The starting design is a 66-residue helical minibinder against a bacterial Cys-tRNA(Pro)/Cys-tRNA(Cys) deacylase. Every structure and binding verdict here comes from prediction, with nothing measured.

Target sequence: MSKTTRATQALDKAGIAYEVRLYDYDGNADKVGMQAAEALGADPAMVLKTLMVLADGKPACVVVPSDREVSMKKLAAALGAKSAQMMKPADAERATGYVVGGISPFGQKKTAPTVMEEAALAHPKVFINGGGRGVQVHLSPGDALRALGAKSAAVVA

Starting binder: SLLEEVEELEKEVAEIFILIYREFQELVEKSGSKDKEKVYFEFVSILGEIKTRIFDALEKLKKALQ

A model of the two together, with the target as the first chain:
């Protein structure tokens, strides 16, 4: 039986090809964001993490390689904002309708402006959270941009 | 080695794709087209197909050199 989430339903509605990959999520891992890359046996540059921020007080979403850190200055510039900061975990859960460790950019409860790190576009396919802990979707990064209505920019430190 | 040269070429090709996406996104934004989002994502789709074909070919070449 395939895994169905709000994220996979959003991708289905958009007509986007993807594969679901599952792994055993461990909430106690030292680097939860890197856990997916290790479990999938994939290059961390191709396994993207989804982070929620406040850009001038408004929710926004950023998708970056799991082995990189977001530059809040570059992200604010990409969003046309003066500043950006990480959302607190509880706020991110409320805004997205997902749980921390399982936040997907796809199928969020309320749509937020989304930026993908442009280095992700160098790969034929990437992994992005598929709407649950231990749930990944494997798809073209260009298709991900289309599904999200997202822009790409240099936003890593 | 020839394998190392192909691996370096692969990195260069990846950088070129990033530049192409960036430049086209900027051109579309500056164009003032009323259909700029549609034009951008149509280009992204086409470019994605080309990228896949090139990286598939590079992967076959790397395997042949191992």
């Amino acid at each position: 039986m395939s895994k169905t989430t709000r994220a996979t339903q959003a991708l289905d509605k958009a007509g986007i090809a993807y594969e679901v990959r599952l792994y055993d999520y461990d909430g106690n891992a030292d680097k939860v964001g890197m856990q997916a890359a290790e479990a999938l046996g994939a290059d961390p540059a191709m396994v993207l993490k989804t982070l929620m921020v406040l850009a001038d007080g408004k929710p926004a979403c950023v998708v970056v390689p799991s082995d990189r850190e977001v530059s809040m200055k570059k992200l604010a510039a990409a969003l046309g904002a003066k500043s950006a900061q990480m959302m607190k975990p509880a706020d991110a859960e409320r805004a997205t309708g997902y749980v921390v460790g399982g936040i997907s950019p796809f199928g969020q409860k309320k749509t937020a402006p989304t930026v993908m790190e442009e280095a992700a576009l160098a790969h034929p396919k990437v992994f992005i959270n598929g709407g649950g802990r231990g749930v990944q979707v494997h798809l073209s990064p260009g298709d991900a941009l289309r599904a999200l209505g997202a822009k790409s920019a240099a936003v890593v430190a | 080695s020839l394998l190392e040269e192909v691996e370096e070429l692969e990195k260069e090709v990846a950088e070129i794709f990033i530049l192409i996406y960036r430049e086209f996104q900027e051109l579309v934004e500056k164009s003032g087209s009323k259909d700029k989002e549609k034009v951008y994502f149509e280009f992204v789709s086409i470019l994605g197909e080309i990228k896949t074909r090139i990286f598939d070919a590079l992967e076959k070449l790397k395997k042949a050199l191992q």

Two binder helices meet the target, whose residues here are all numbered above 100. On helix 1, A14 rests on target A122, I18 on E118, A119 and A122, and Y21 on L121. R22 forms a salt bridge with E118, and Q25 hydrogen-bonds to the S152 backbone. On helix 2, F41 and V44 lie along the target stretch from G142 to G149, K51 reaches L121 and H123, and F55 covers P124.

## Variant 1: A14I and F41Y

A14I enlarges the side chain against target A122, while F41Y adds a hydroxyl to the ring touching L145, R146 and G149. Together they are predicted to make the design bind worse. No reliable placement emerges, so neither mutation can be singled out, and the start remains the working design.

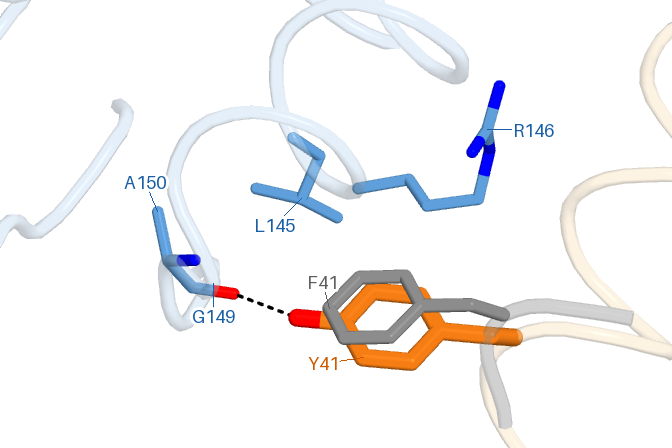
F41Y beside target L145, R146, G149 and A150, with the old side chain gray, the new one orange and target residues blue. Here and below, any dashes link polar atoms that lie close in one sampled model; a bond that most other predictions lack is treated as absent in the text.

## Variant 2: K51V

Binder K51 hydrogen-bonds to the backbone of target L121 and H123 and leans on H123. Predicted affinity following K51V turns out lower, and lysine stays. The binding geometry is uncertain, but valine's short, branched side chain cannot form those bonds and may fit poorly.

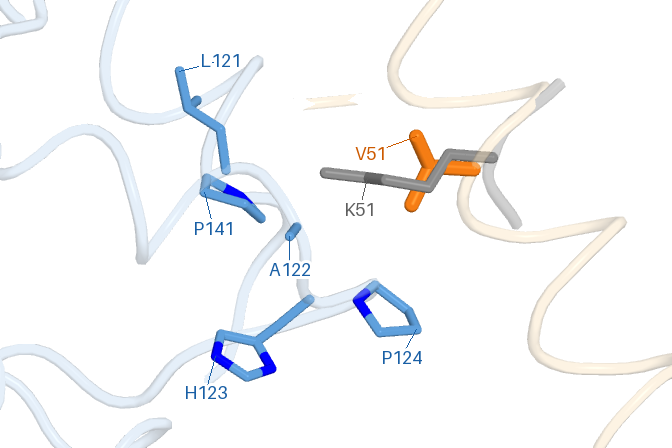
K51V with target L121, A122, H123, P124 and P141.

## Variant 3: K51H

K51H puts an imidazole ring in place of the same backbone-binding lysine. With it, the modelled complex seems more tightly bound, and this becomes the working design. H51 rests against target L121 without the lysine's hydrogen bonds, while Q25 gains K151 and I18 loses A119. A compact polar ring may suit this junction of helix and loop better than a flexible charged chain.

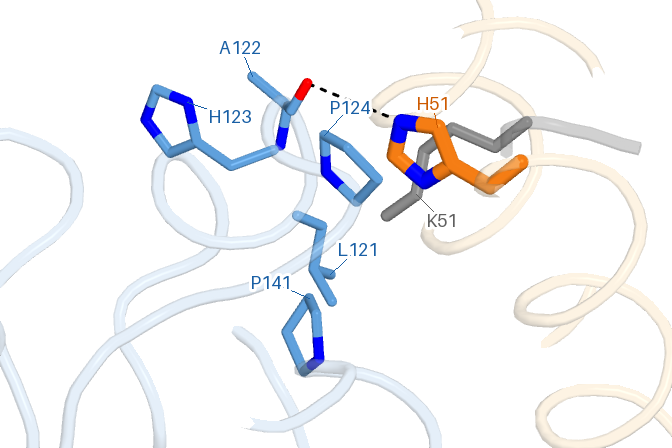
K51H with target L121, A122, H123, P124 and P141.

## Variant 4: V44A

In the working design, V44 only grazes target R146. Trimming it to alanine keeps predicted affinity about unchanged, and the mutation is not adopted. A44 settles against R146 and H51 gains P141, but F41 loses G149, small shifts that may cancel.

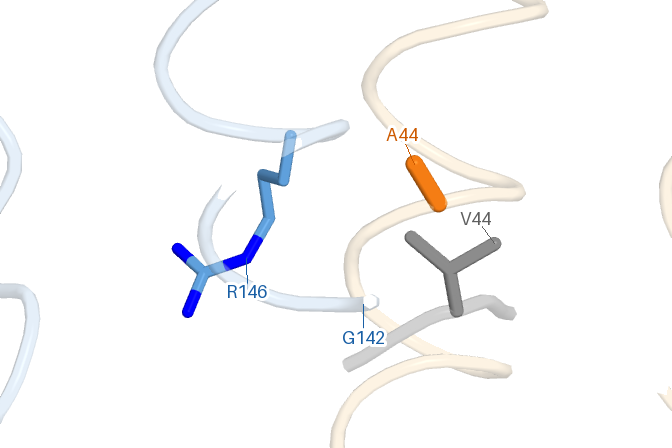
V44A beside target G142 and R146.

## Variant 5: V44E

V44E places a longer, acidic side chain where valine skims target R146. It is predicted to make the design bind worse, so valine stays. E44 touches L145 and R146, but no salt bridge appears. The changes elsewhere match those with alanine, which suggests the cost lies in glutamate itself, perhaps in partly burying its charge.

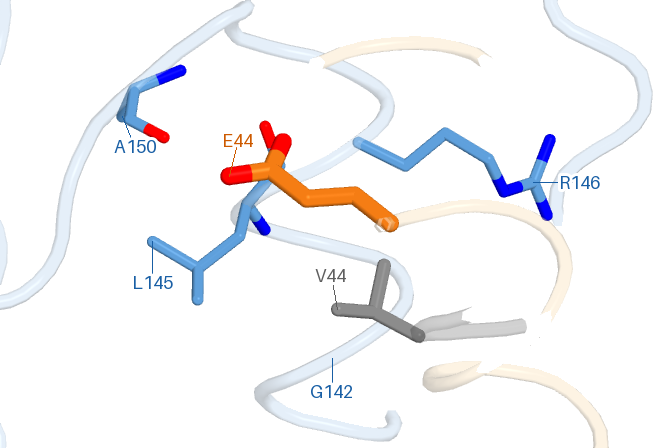
V44E among target G142, L145, R146 and A150.

## Variant 6: R22Y and H51W

R22Y replaces the arginine paired with target E118, and H51W enlarges the ring against L121. Computed affinity turns out far lower, and both are dropped. The binder has no dependable placement. Tyrosine cannot keep the salt bridge and tryptophan may crowd the loop, but their effects cannot be separated.

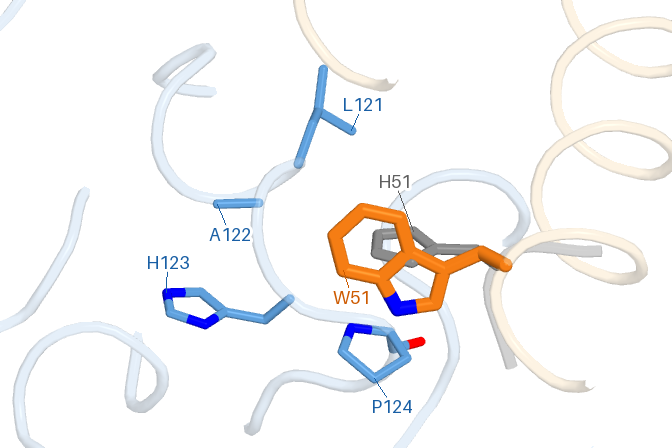
H51W near target L121, A122, H123 and P124, with the variant laid onto the earlier design's pose.

## Variant 7: Y40M

Binder Y40 lightly brushes target A150 and S152. With Y40M, the modelled complex seems about as tightly bound, and tyrosine is retained. M40 finds no lasting partner, while H51 gains P141 and F41 loses G149. The ring apparently contributes little in this arrangement.

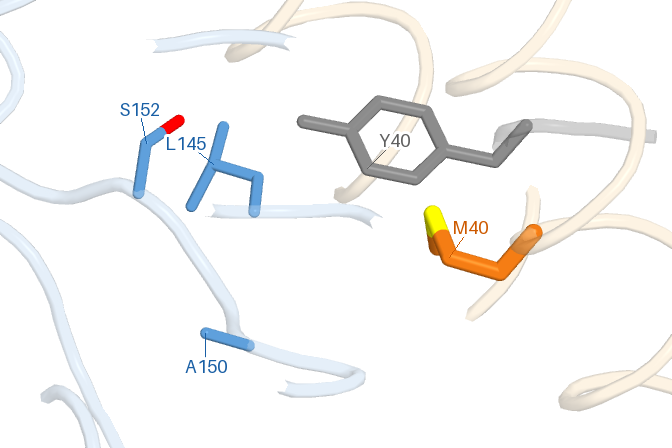
Y40M near target L145, A150 and S152.

## Variant 8: H51I

H51I exchanges the ring on target L121 for a branched hydrocarbon. This lowers predicted affinity sharply, so histidine stays. There is no trustworthy geometry to inspect, but alongside the valine result it suggests that hydrophobicity alone does not satisfy this site.

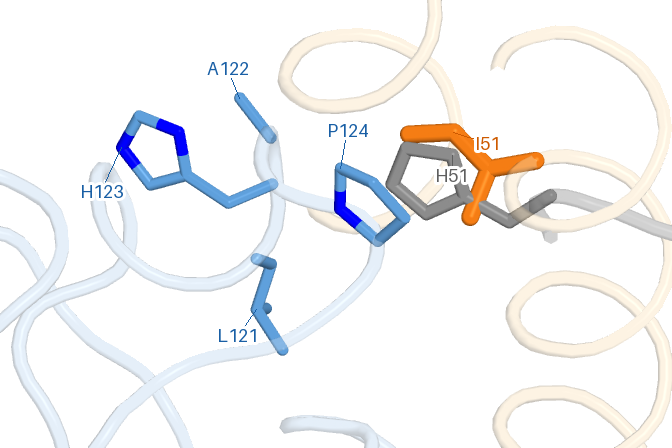
H51I beside target L121, A122, H123 and P124.

## Variant 9: F17Y and H51S

F17Y adds a hydroxyl to a residue with no stable target contact, and H51S shrinks the side chain on L121. The pair is predicted to make the design bind far worse and is discarded. The docking is unresolved. Losing the histidine is the likelier cause, although F17Y is not cleared.

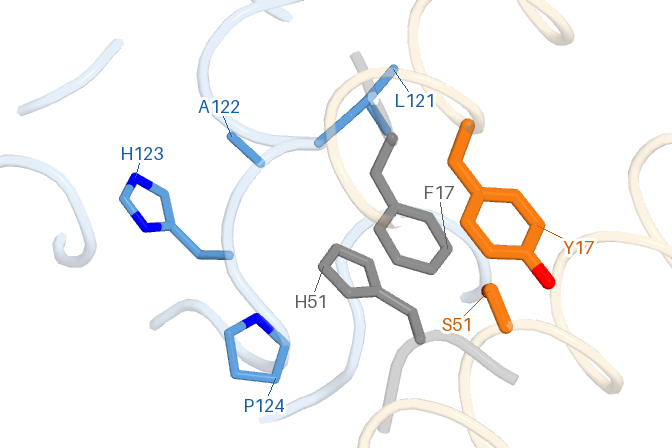
H51S and F17Y, with target L121, A122, H123 and P124.

## Variant 10: E37K and H51N

E37K reverses a charge that has no steady target partner, while H51N substitutes a small amide for the ring on L121. Predicted affinity turns out lower, and neither is kept. K37 remains unengaged, and N51 only skims L121 through P124. Asparagine may fill the space too loosely, though the charge reversal could also matter.

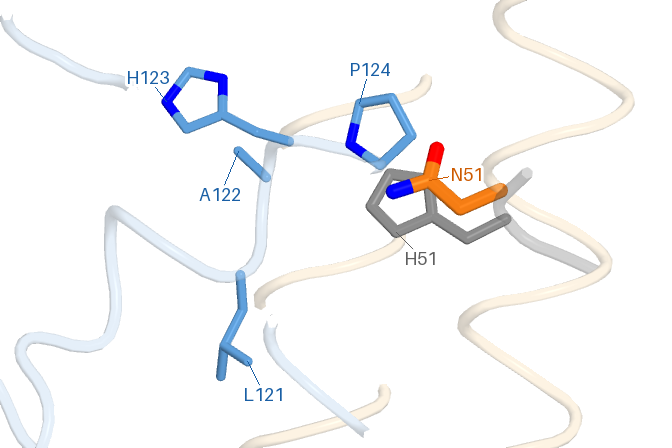
H51N beside target L121, A122, H123 and P124.

## Variant 11: F41L

Binder F41 lies against target G149, and F41L makes it smaller but still hydrophobic. The modelled complex seems more tightly bound, so L41 joins the working design. Leucine touches the same glycine, and the contacts do not explain the gain.

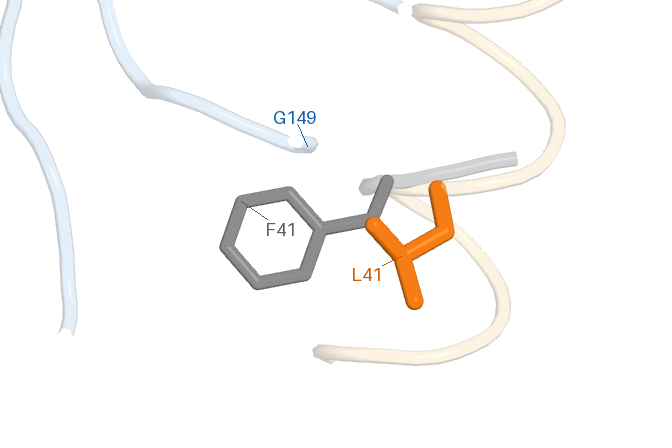
F41L at target G149, with the old binder laid onto the new pose.

## Variant 12: R53K

R53K preserves the charge of a binder residue with no persistent target contact. It lowers predicted affinity, and arginine stays. K53 is equally unengaged, but H51 loses G142 and T52 loses its hydrogen bond to the D143 backbone. The effect may be indirect, through the seating of helix 2.

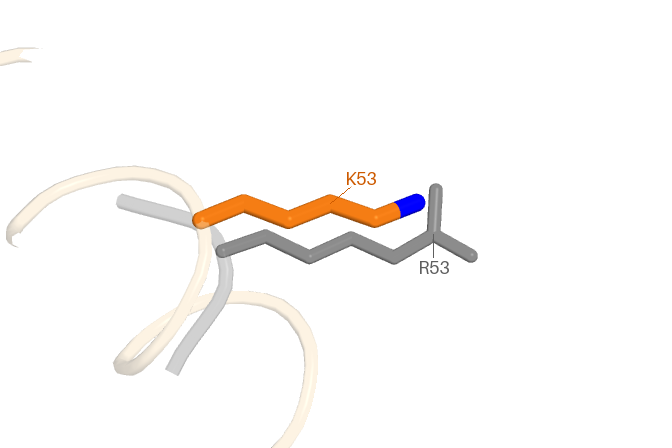
R53K, with no target residue close enough to be drawn.

## Variant 13: H51Q

Binder H51 now touches target L121 and G142 and hydrogen-bonds to the L121 backbone. H51Q is predicted to make the design bind far worse and is not kept. Q51 bonds to the backbone of L121, A122 and H123 and touches P124, while I18 gains A122. However, E49 loses R146, and T52 loses both its packing and its hydrogen bond with S140. Glutamine may satisfy the loop at the expense of neighbouring contacts along helix 2.

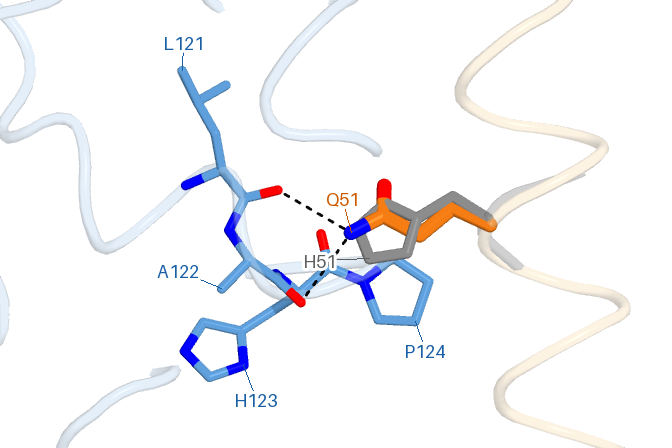
H51Q with target L121, A122, H123 and P124, the old binder laid onto the new pose.

## Variant 14: V44A and E59Y

V44A shortens the valine now against target L145, and E59Y replaces a glutamate touching P124. Predicted affinity turns out far higher, and both are carried forward. The binder shifts, with A44 meeting G142 and L145 and Y59 holding no steady contact. I18 gains A122, Y21 gains G142 and L41 gains L145, while I18 leaves E118 and Y40 loses K151 and its bond to the A150 backbone.

Alanine may allow a closer approach to the target helix. Yet V44A alone was neutral in an earlier background and E59Y is untested alone, so the credit belongs to the pair.

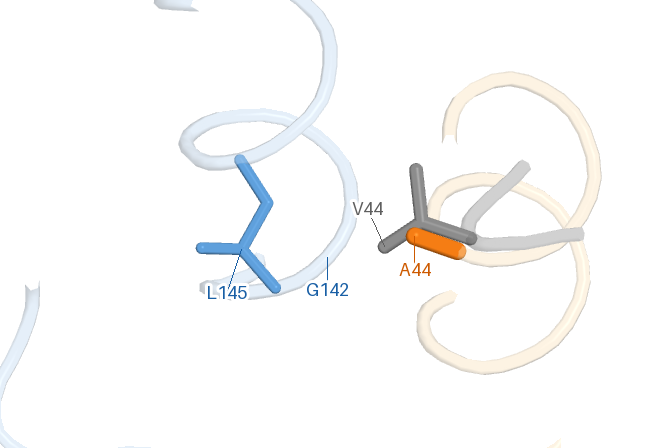
V44A beside target G142 and L145, with the old binder laid onto the new pose.

## Variant 15: L41F

L41F restores the aromatic ring where leucine touches target L145, R146 and G149. The modelled complex seems about as tightly bound, and leucine stays. F41 keeps those partners and adds A150, but A44 loses L145, possibly an even trade. Leucine's earlier advantage appears to depend on its surroundings.

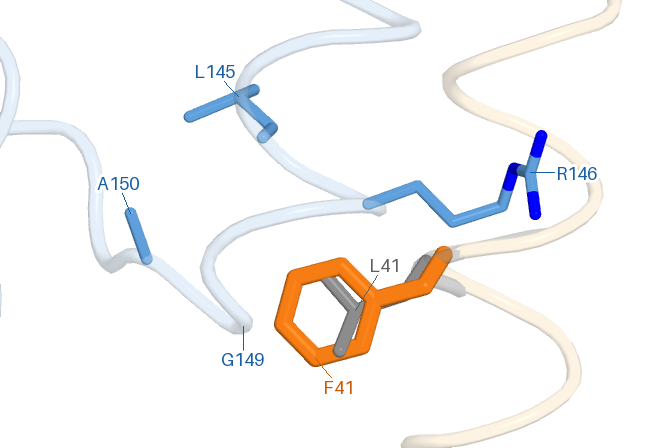
L41F among target L145, R146, G149 and A150.

## Variant 16: I18V and T52I

I18V trims a side chain on target L121 and A122, and T52I enlarges one that only brushes P124 and K125. Together they raise predicted affinity, and both are kept. V18 retains its partners, while I52 sits firmly against P124 and K125. Better nonpolar coverage of the loop is a plausible reason, though neither mutation is isolated.

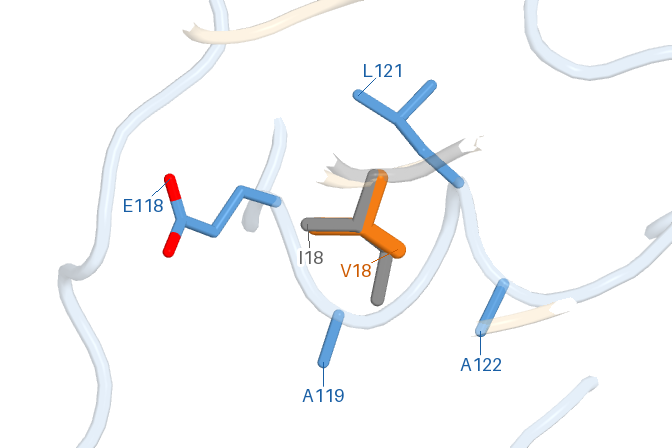
I18V near target E118, A119, L121 and A122.

## The resulting design and the target's preferences

The best design is variant 16, carrying I18V, F41L, V44A, K51H, T52I and E59Y. It is predicted to bind far better than the start, with a confidently modelled interface.

Final binder: SLLEEVEELEKEVAEIFVLIYREFQELVEKSGSKDKEKVYLEFASILGEIHIRIFDALYKLKKALQ

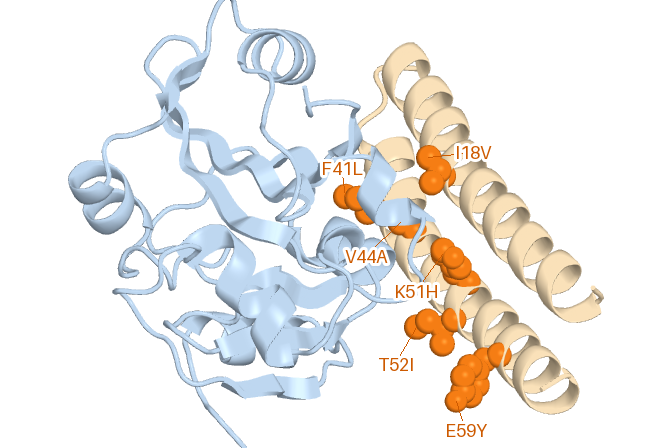
The whole final complex, with the target pale blue, the binder pale orange and side chains that differ from the start as orange spheres.

The predictions favor nonpolar coverage of two neighbouring target patches. A14, V18, H51, I52 and F55 cover L121 to K125, while L41 and A44 face G142 to G149, and Y21 bridges the two. Polar contacts surround them: R22 and E29 form salt bridges with E118 and K151 respectively, Q25 bonds to the S152 backbone, and S45 bonds to D143 and R146. None of these polar positions is tested alone.

The clearest predicted preference is histidine at 51, which ends up against A122, H123 and P124. Lysine, valine, isoleucine and glutamine all do worse, as do pairs containing tryptophan, serine or asparagine there. Position 41 accepts leucine or, in the shifted pose, phenylalanine, and position 44 suits a small nonpolar residue. The predictions argue against glutamate at 44, against combining A14I with F41Y, and against assuming that a residue without target contacts, such as R53, is free to change.